# Editing a helical minibinder against an SMI1/KNR4 family protein

An aspartate in a target loop stands out at this site: a tyrosine, an arginine, a glutamine and a lysine from one binder helix all gather around it. The target is an SMI1/KNR4 family protein from Streptomycetaceae, and the binder has 63 residues in three helices. All structures and binding effects described here are computed, and none has been measured.

Target sequence: MFDTQRFREVVEPVARAAGVVPWDQVEAELGHELPSDYKWLVENYGPGTIDGFLEVLQPVTKFAPIRLQSRVARSREILKTCVDHGEVIPADPSELVAVAVTDNGDTIYWVTRPRHSPDSWTIALNAARNDLWEFFDGGVVSFLTATLAREVTFALFPRNFPGRTPVTFTAHA

Starting binder: MDQLEKFEIVVKEFPSSYKEVYEEAKYYYDRQLEKLKNDPNSKHYILMRDFFKKQLEILERLK

Here is the predicted structure of the unmutated complex.
Amino acid sequence: MFDTQRFREVVEPVARAAGVVPWDQVEAELGHELPSDYKWLVENYGPGTIDGFLEVLQPVTKFAPIRLQSRVARSREILKTCVDHGEVIPADPSELVAVAVTDNGDTIYWVTRPRHSPDSWTIALNAARNDLWEFFDGGVVSFLTATLAREVTFALFPRNFPGRTPVTFTAHA
Amino acid sequence: MDQLEKFEIVVKEFPSSYKEVYEEAKYYYDRQLEKLKNDPNSKHYILMRDFFKKQLEILERLK
């Protein structure tokens, strides 16, 4: 269960119509279902940048660096390589699925436990510049809402994020 | 292991991803340049620009 009203209070509205997303095809490409809060977020906000810093990955976008399917595959390569070279990471790589990225190159993941209950998945954050991992006990909309409302803070985020609420959403074409 | 050493290892192990990795590093580098236009003395944006520039330098060497 997720609170769309709270999210709309912390992020400025986007004027464009929601795009049609072929969720069955996207989920088939990924090999699993996706959370309902993520689907809502994609359908109502689409490709863009939150507060000039954070981008939720998108299954349909012309901006390849934020394409969901590509980033999920590449983050799996990175995580597997880390484990293969003896790094200890806080979850099985097969249970980490990328959902958002930041301008600092940080990756935000779903922790996909249990695999078949996407609406119960939680959030892990990993910094690009160091080996810091942080966690949030909730879904992506709850994570964004709590972060943007300054109800939670994460050491891996710069002090100027988030800015003043409601923050700007800058849509990509 | 330093994050740039890790980056180089991953690039070498997955050469089929080279183009996508390059586009990603360039995207983040360009984002820092845009932020520096508006805040040219930011230590944070200078640090991140230099980090992504080093990623691009690794990628050019491995091309």

Binder helix 1 lies along the target helix bearing Ile78, Thr81 and His85. Helix 2 runs from target Glu77 past Arg74 and Arg71 to that aspartate, Asp103, while helix 3 covers target Asn104 and Arg129. Every edit is made in the binder, and each mutant is built on and compared with the baseline, the best design so far.

## Helix 1 along the target helix

The predicted affinity of the I9L+V10T mutant, set against the starting design, comes out ahead. Binder Ile9 touches target His85, whereas Leu9 reaches Thr81 as well. Binder Thr10 keeps valine's place against target Ile78 and Thr81 and brings a hydroxyl to this partly polar surface. Either edit could be responsible, and both enter the baseline.

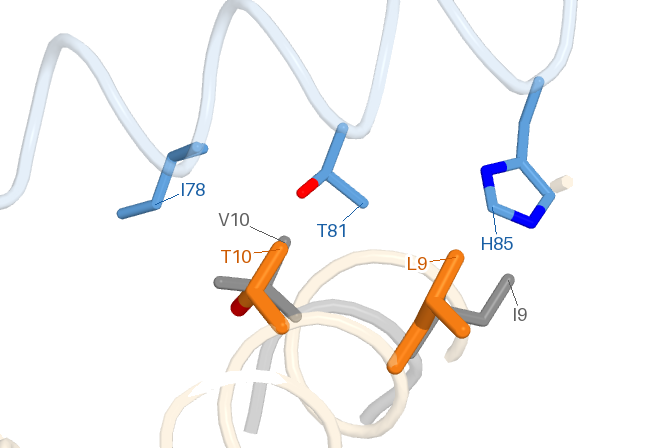
I9L+V10T beside target Ile78, Thr81 and His85, with old side chains in gray, new ones in orange and target residues in blue. Throughout, dashed lines are the polar contacts of just the one model drawn; only those that persist from model to model count as bonds in the text.

K6Q makes the binder hold the target about as well as before, by prediction. Binder Lys6 rests against target Cys82 and forms salt bridges with Glu87 and Asp131. Glutamine gives up both bridges but still meets Cys82, which suggests that the positive charge is dispensable. The baseline keeps lysine.

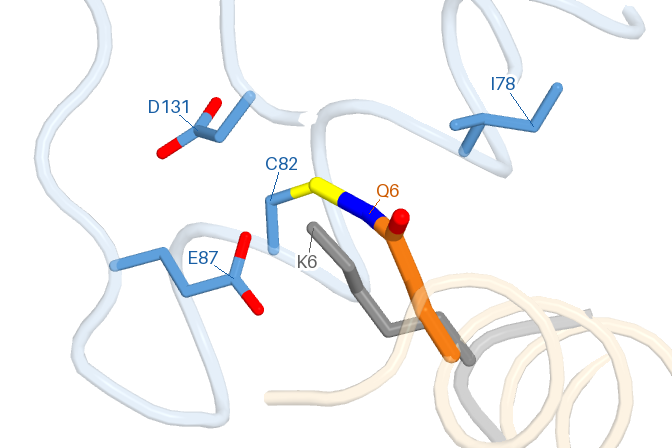
K6Q with target Ile78, Cys82, Glu87 and Asp131.

## The start of helix 2

In mutant E20Q, modelled target binding is enhanced. Binder Glu20 forms a salt bridge with target Arg74, while the neutral Gln20 lies against target Ser70 and hydrogen-bonds to its backbone. Arg74 also leaves binder Glu24 and gains a hydrogen bond with binder Thr10. An amide can donate a hydrogen bond where a carboxylate cannot, and this, or the rearrangement around Arg74, may explain the gain. E20Q is carried forward.

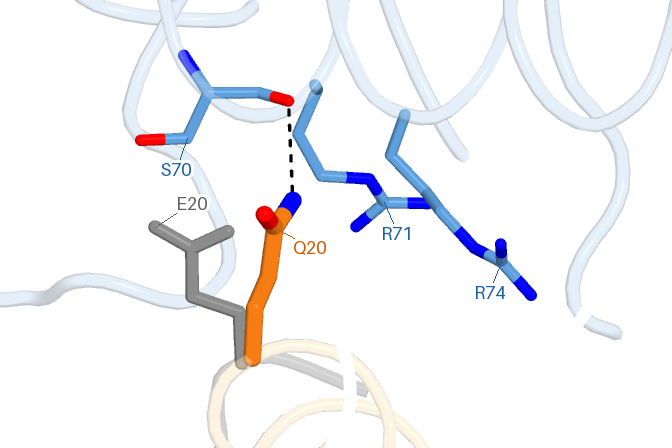
E20Q with target Ser70, Arg71 and Arg74.

## The target loops at Arg129 and Asp103

Predicted affinity for the L47A mutant stays about the same. Binder Leu47 leans on target Arg129, which alanine scarcely reaches. That contact seems to matter little, perhaps because binder Met48 and Phe51 also cover the arginine. Leu47 stays.

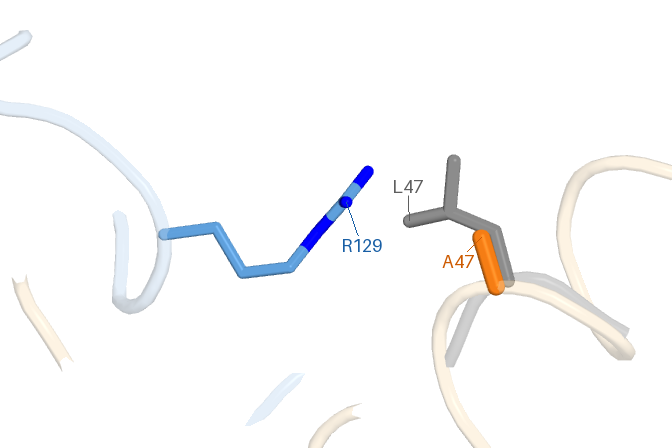
L47A next to target Arg129.

Q32D+F52Y pushes computed binding sharply downward. Binder Gln32 hydrogen-bonds to the backbone of target Asp103, and aspartate replaces that bond with a negative charge close to another. Binder Tyr52 trades phenylalanine's contact with target Asn104 for a hydrogen bond to the Gly105 backbone, and binder His44 loses its bond to Asn104. Repulsion is a plausible cause, but the two edits are not separated, and neither is kept.

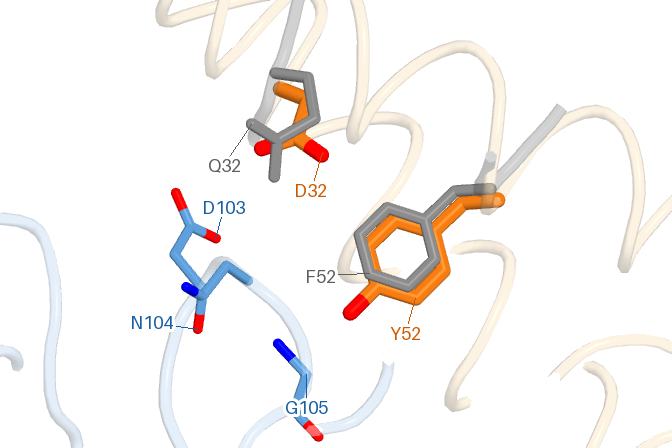
Q32D+F52Y with target Asp103, Asn104 and Gly105.

## Around the turn between helices 1 and 2

F14R is predicted to be strongly unfavorable for binding. The ring of binder Phe14 lies against target Glu77 and Lys80. Arginine makes a salt bridge with Glu77 but leaves Lys80, and the bond from binder Thr10 to target Arg74 disappears. An ion pair is probably poor compensation for the ring's packing here. Phe14 remains.

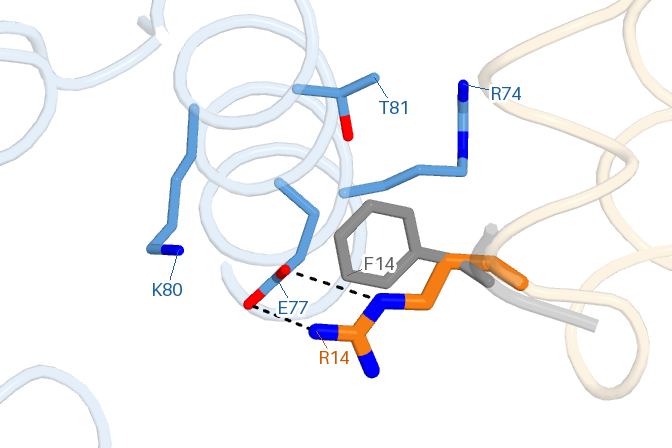
F14R among target Arg74, Glu77, Lys80 and Thr81.

Set against the baseline, the expected affinity of E13Y+K35N comes out behind. Binder Glu13 hydrogen-bonds to target Thr81, whereas tyrosine shifts to His85. Binder Lys35 pairs with target Asp103 and bonds to the Gly52 backbone, and the shorter, neutral asparagine does neither. Either change could account for the decline, and both are dropped.

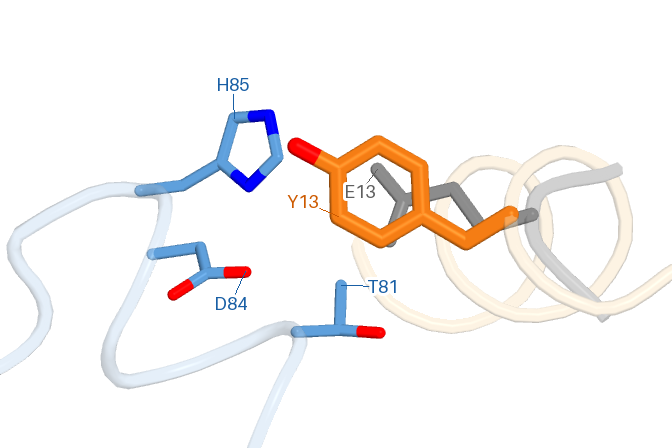
E13Y with target Thr81, Asp84 and His85.

In the model, S17M makes the binder hold the target far less well. The small hydroxyl of binder Ser17 hydrogen-bonds to target Glu77. Methionine loses that bond and lies against target Arg74, while binder Glu13 and Phe14 lose some of their packing. The longer, nonpolar side chain appears to unsettle the turn, and the baseline keeps serine.

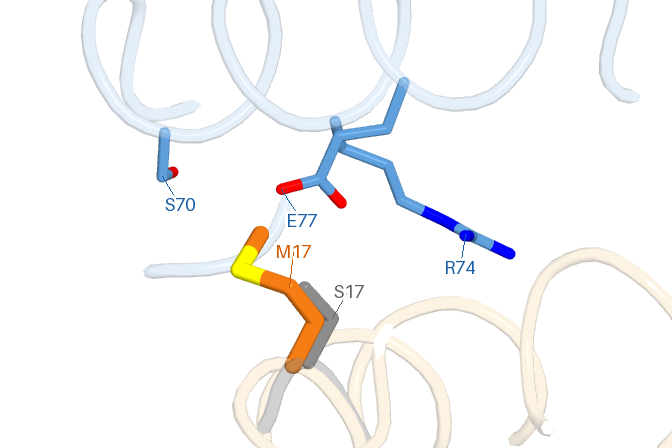
S17M with target Ser70, Arg74 and Glu77.

In mutant Q20W, predicted target binding is greatly diminished. Tryptophan spreads across target Ser70, Arg71 and Arg74 but forfeits the bond from binder Gln20 to the Ser70 backbone. Glutamate lacks that bond too, so this position seems to reward a well-placed donor more than charge or bulk. Gln20 stays.

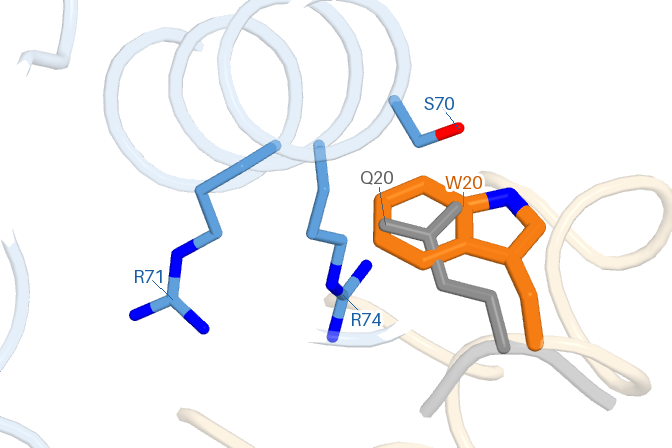
Q20W with target Ser70, Arg71 and Arg74.

## Helices 2 and 3 over target Asp103 and Asn104

Predicted affinity for the Y28L mutant goes up. Binder Tyr28 hydrogen-bonds to target Arg71 and touches Asp103. Leucine keeps only the Asp103 contact, and binder Phe51 picks up target Ala128. A smaller side chain may let the helices settle more comfortably, though the contacts do not clearly explain the gain. Y28L joins the baseline.

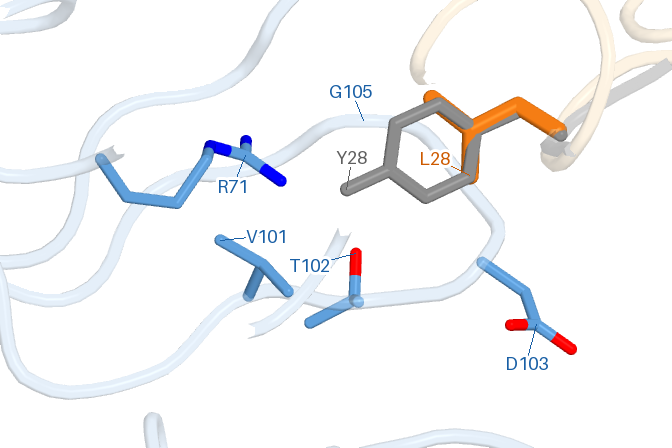
Y28L with target Arg71, Val101, Thr102, Asp103 and Gly105.

Basically, M48F moves computed binding neither up nor down. Methionine and phenylalanine both sit against target Asn104 and Arg129, and no other contact changes. The spot seems to accept a flexible chain or a ring equally. Met48 is retained.

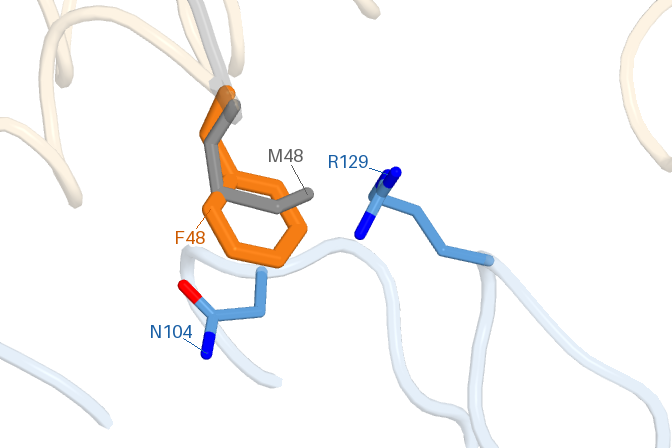
M48F with target Asn104 and Arg129.

R31M+F52L is highly unfavorable for modelled binding. Binder Arg31 forms a salt bridge with target Asp103 and a hydrogen bond to the Gly52 backbone. Methionine still touches Asp103 but makes neither polar interaction. Binder Leu52 gives up the ring's contact with target Asn104 and finds no lasting replacement, and binder Tyr45 loses its bond to target Asn160. Both edits remove contacts, so the cost cannot be assigned to one. Neither is kept.

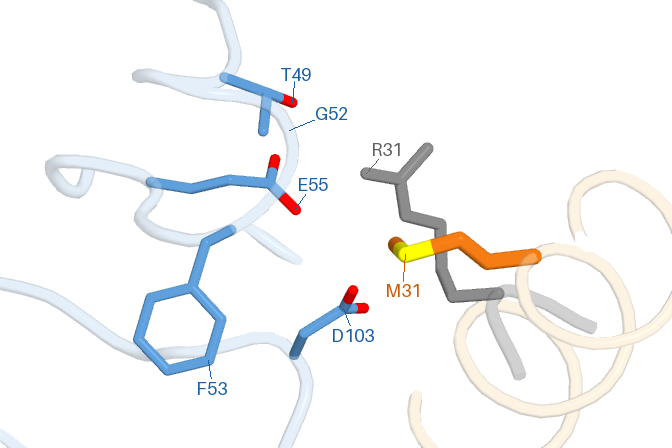
R31M with target Thr49, Gly52, Phe53, Glu55 and Asp103.

The computed affinity of Q32H comes out about even with the baseline. Histidine rests on target Asp103 without the backbone hydrogen bond that binder Gln32 makes. That bond therefore looks replaceable, and its loss alone is unlikely to explain the result for Q32D+F52Y. Gln32 stays.

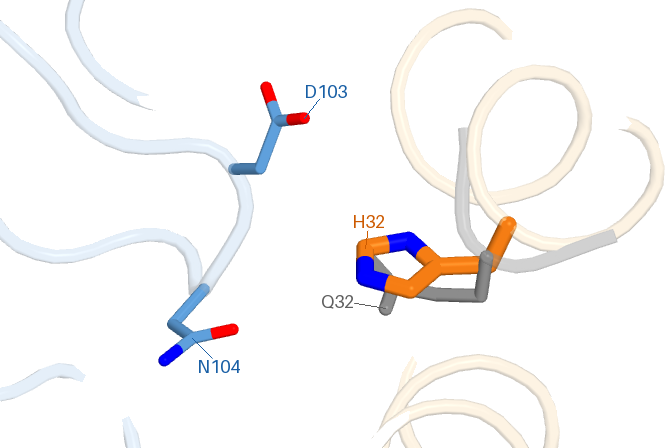
Q32H beside target Asp103 and Asn104.

## Polar side chains on helix 1 and across the interface

E13R+L28F is expected to make the binder hold the target less well. Binder Glu13 hydrogen-bonds to target Thr81 and His85. Arginine exchanges these bonds for a salt bridge with target Asp84, at the price of approaching the positive Lys80. Binder Phe28 touches target Val101 and Gly105 as well as Asp103, while binder Arg31 loses its bond to target Gly52. Lost hydrogen bonds, repulsion or renewed bulk at position 28 could each contribute. The baseline is unchanged.

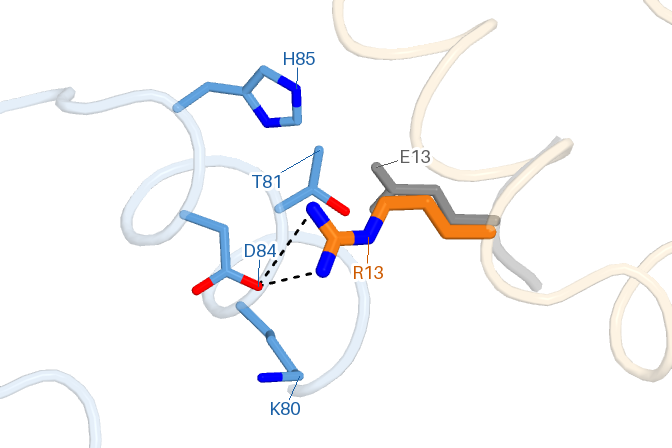
E13R with target Lys80, Thr81, Asp84 and His85.

In mutant K6N, computed target binding is diminished. Asparagine loses the salt bridge from binder Lys6 to target Glu87 and only grazes Ile78, Thr81 and Cys82. Binder Gln3 and Thr10 also lose their bonds to target Asp131 and Arg74, respectively. Since the equally neutral but longer glutamine is tolerated, reach to Cys82 probably matters more than positive charge. Lys6 stays.

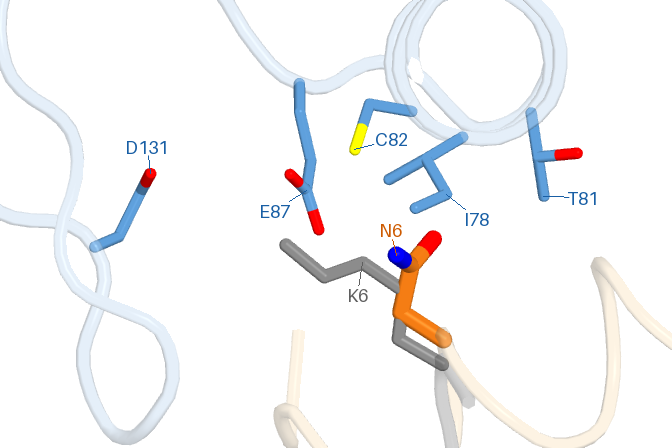
K6N with target Ile78, Thr81, Cys82, Glu87 and Asp131.

Predicted affinity for Q3Y+K35Y goes down steeply. Binder Gln3 lies against target Arg129 and Asn130 and hydrogen-bonds to Asp131, but tyrosine there meets only Ala128. Binder Tyr35 keeps the bond to target Gly52, yet offers Asp103 a hydrogen bond in place of lysine's salt bridge. A poorer fit at position 3 and the missing charge at 35 are both candidate causes. Neither edit is adopted.

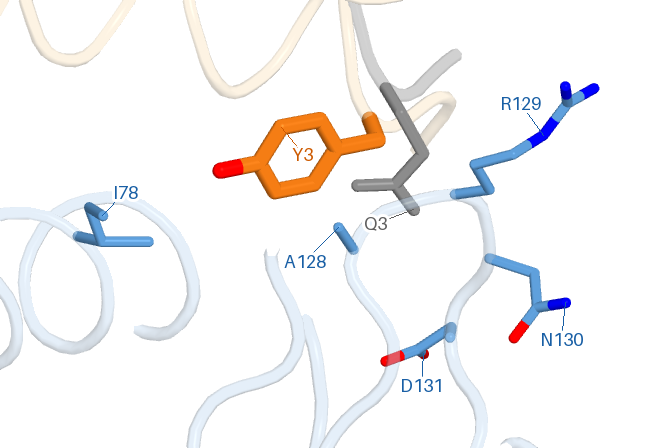
Q3Y with target Ile78, Ala128, Arg129, Asn130 and Asp131.

Basically, M48E leaves predicted binding where it is. Glutamate keeps methionine's contact with target Asn104 and forms a salt bridge with Arg129, while binder Leu47 and Phe51 lose contact with target Arg129 and Ala128, respectively. The new ion pair may only offset the lost packing and the cost of taking a charge out of water. Met48 remains.

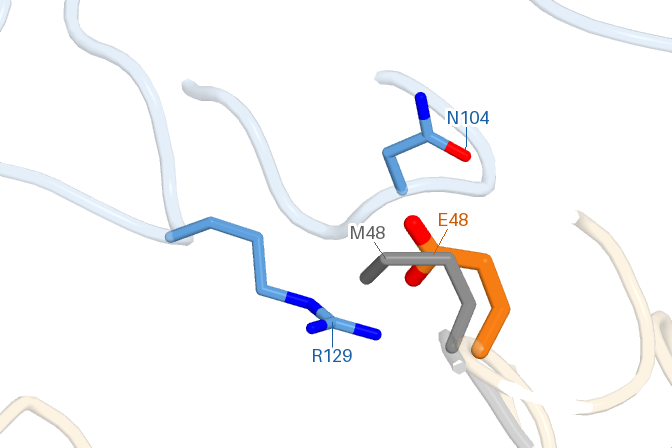
M48E with target Asn104 and Arg129.

K6E+E13Q is unfavorable for binding in the model. Binder Glu6 still reaches target Cys82, but it puts a negative charge beside Glu87, where lysine makes a salt bridge. Binder Gln13 keeps the bond to target Thr81 and switches from His85 to Asp84. Repulsion at position 6 is a reasonable reading, although E13Q may share the cost. Both edits are set aside.

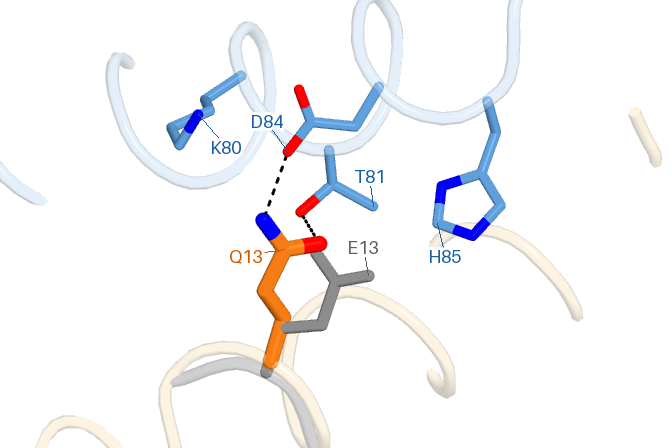
E13Q with target Lys80, Thr81, Asp84 and His85.

## The whole interface

The best design overall carries I9L+V10T+E20Q+Y28L. It is predicted to bind far better than the starting design, and its interface is modelled with confidence.

Final binder: MDQLEKFELTVKEFPSSYKQVYEEAKYLYDRQLEKLKNDPNSKHYILMRDFFKKQLEILERLK

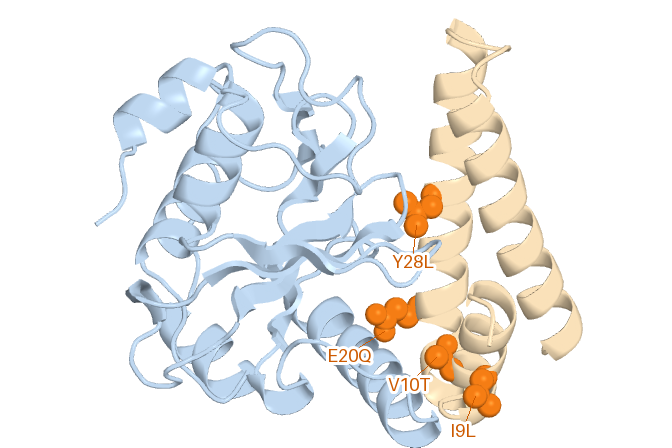
The final complex, with the target in pale blue, the binder in pale orange and the side chains changed by I9L+V10T+E20Q+Y28L as orange spheres.

Around target Asp103, the predictions favor long, positive side chains at binder positions 31 and 35, which pair with the aspartate and reach the target Gly52 backbone. They also favor keeping binder Phe52 against target Asn104, though the evidence for all three positions comes from paired edits. Leucine is preferred to tyrosine at binder position 28. Position 32 accepts glutamine or histidine, and positions 47 and 48 tolerate the substitutions tried.

Along the target helix, the predictions favor binder Phe14 for packing, a small hydroxyl at 17 for target Glu77, and an amide at 20 for the target Ser70 backbone. Binder Leu9 and Thr10 are favored as a pair, and every mutant that loses the bond from Thr10 to target Arg74 fares worse, although that does not establish cause. Binder position 6 does best with a positive or neutral side chain long enough to reach target Cys82. Binder Gln3 and Glu13 look worth keeping, again on paired evidence.

The predictions argue against large side chains at binder positions 17 and 20, arginine at 14 and, less certainly, acids facing target Asp103 or Glu87. They also give no reason to chase salt bridges for their own sake, since the new ones at binder positions 13, 14 and 48 all appear in mutants with no predicted gain.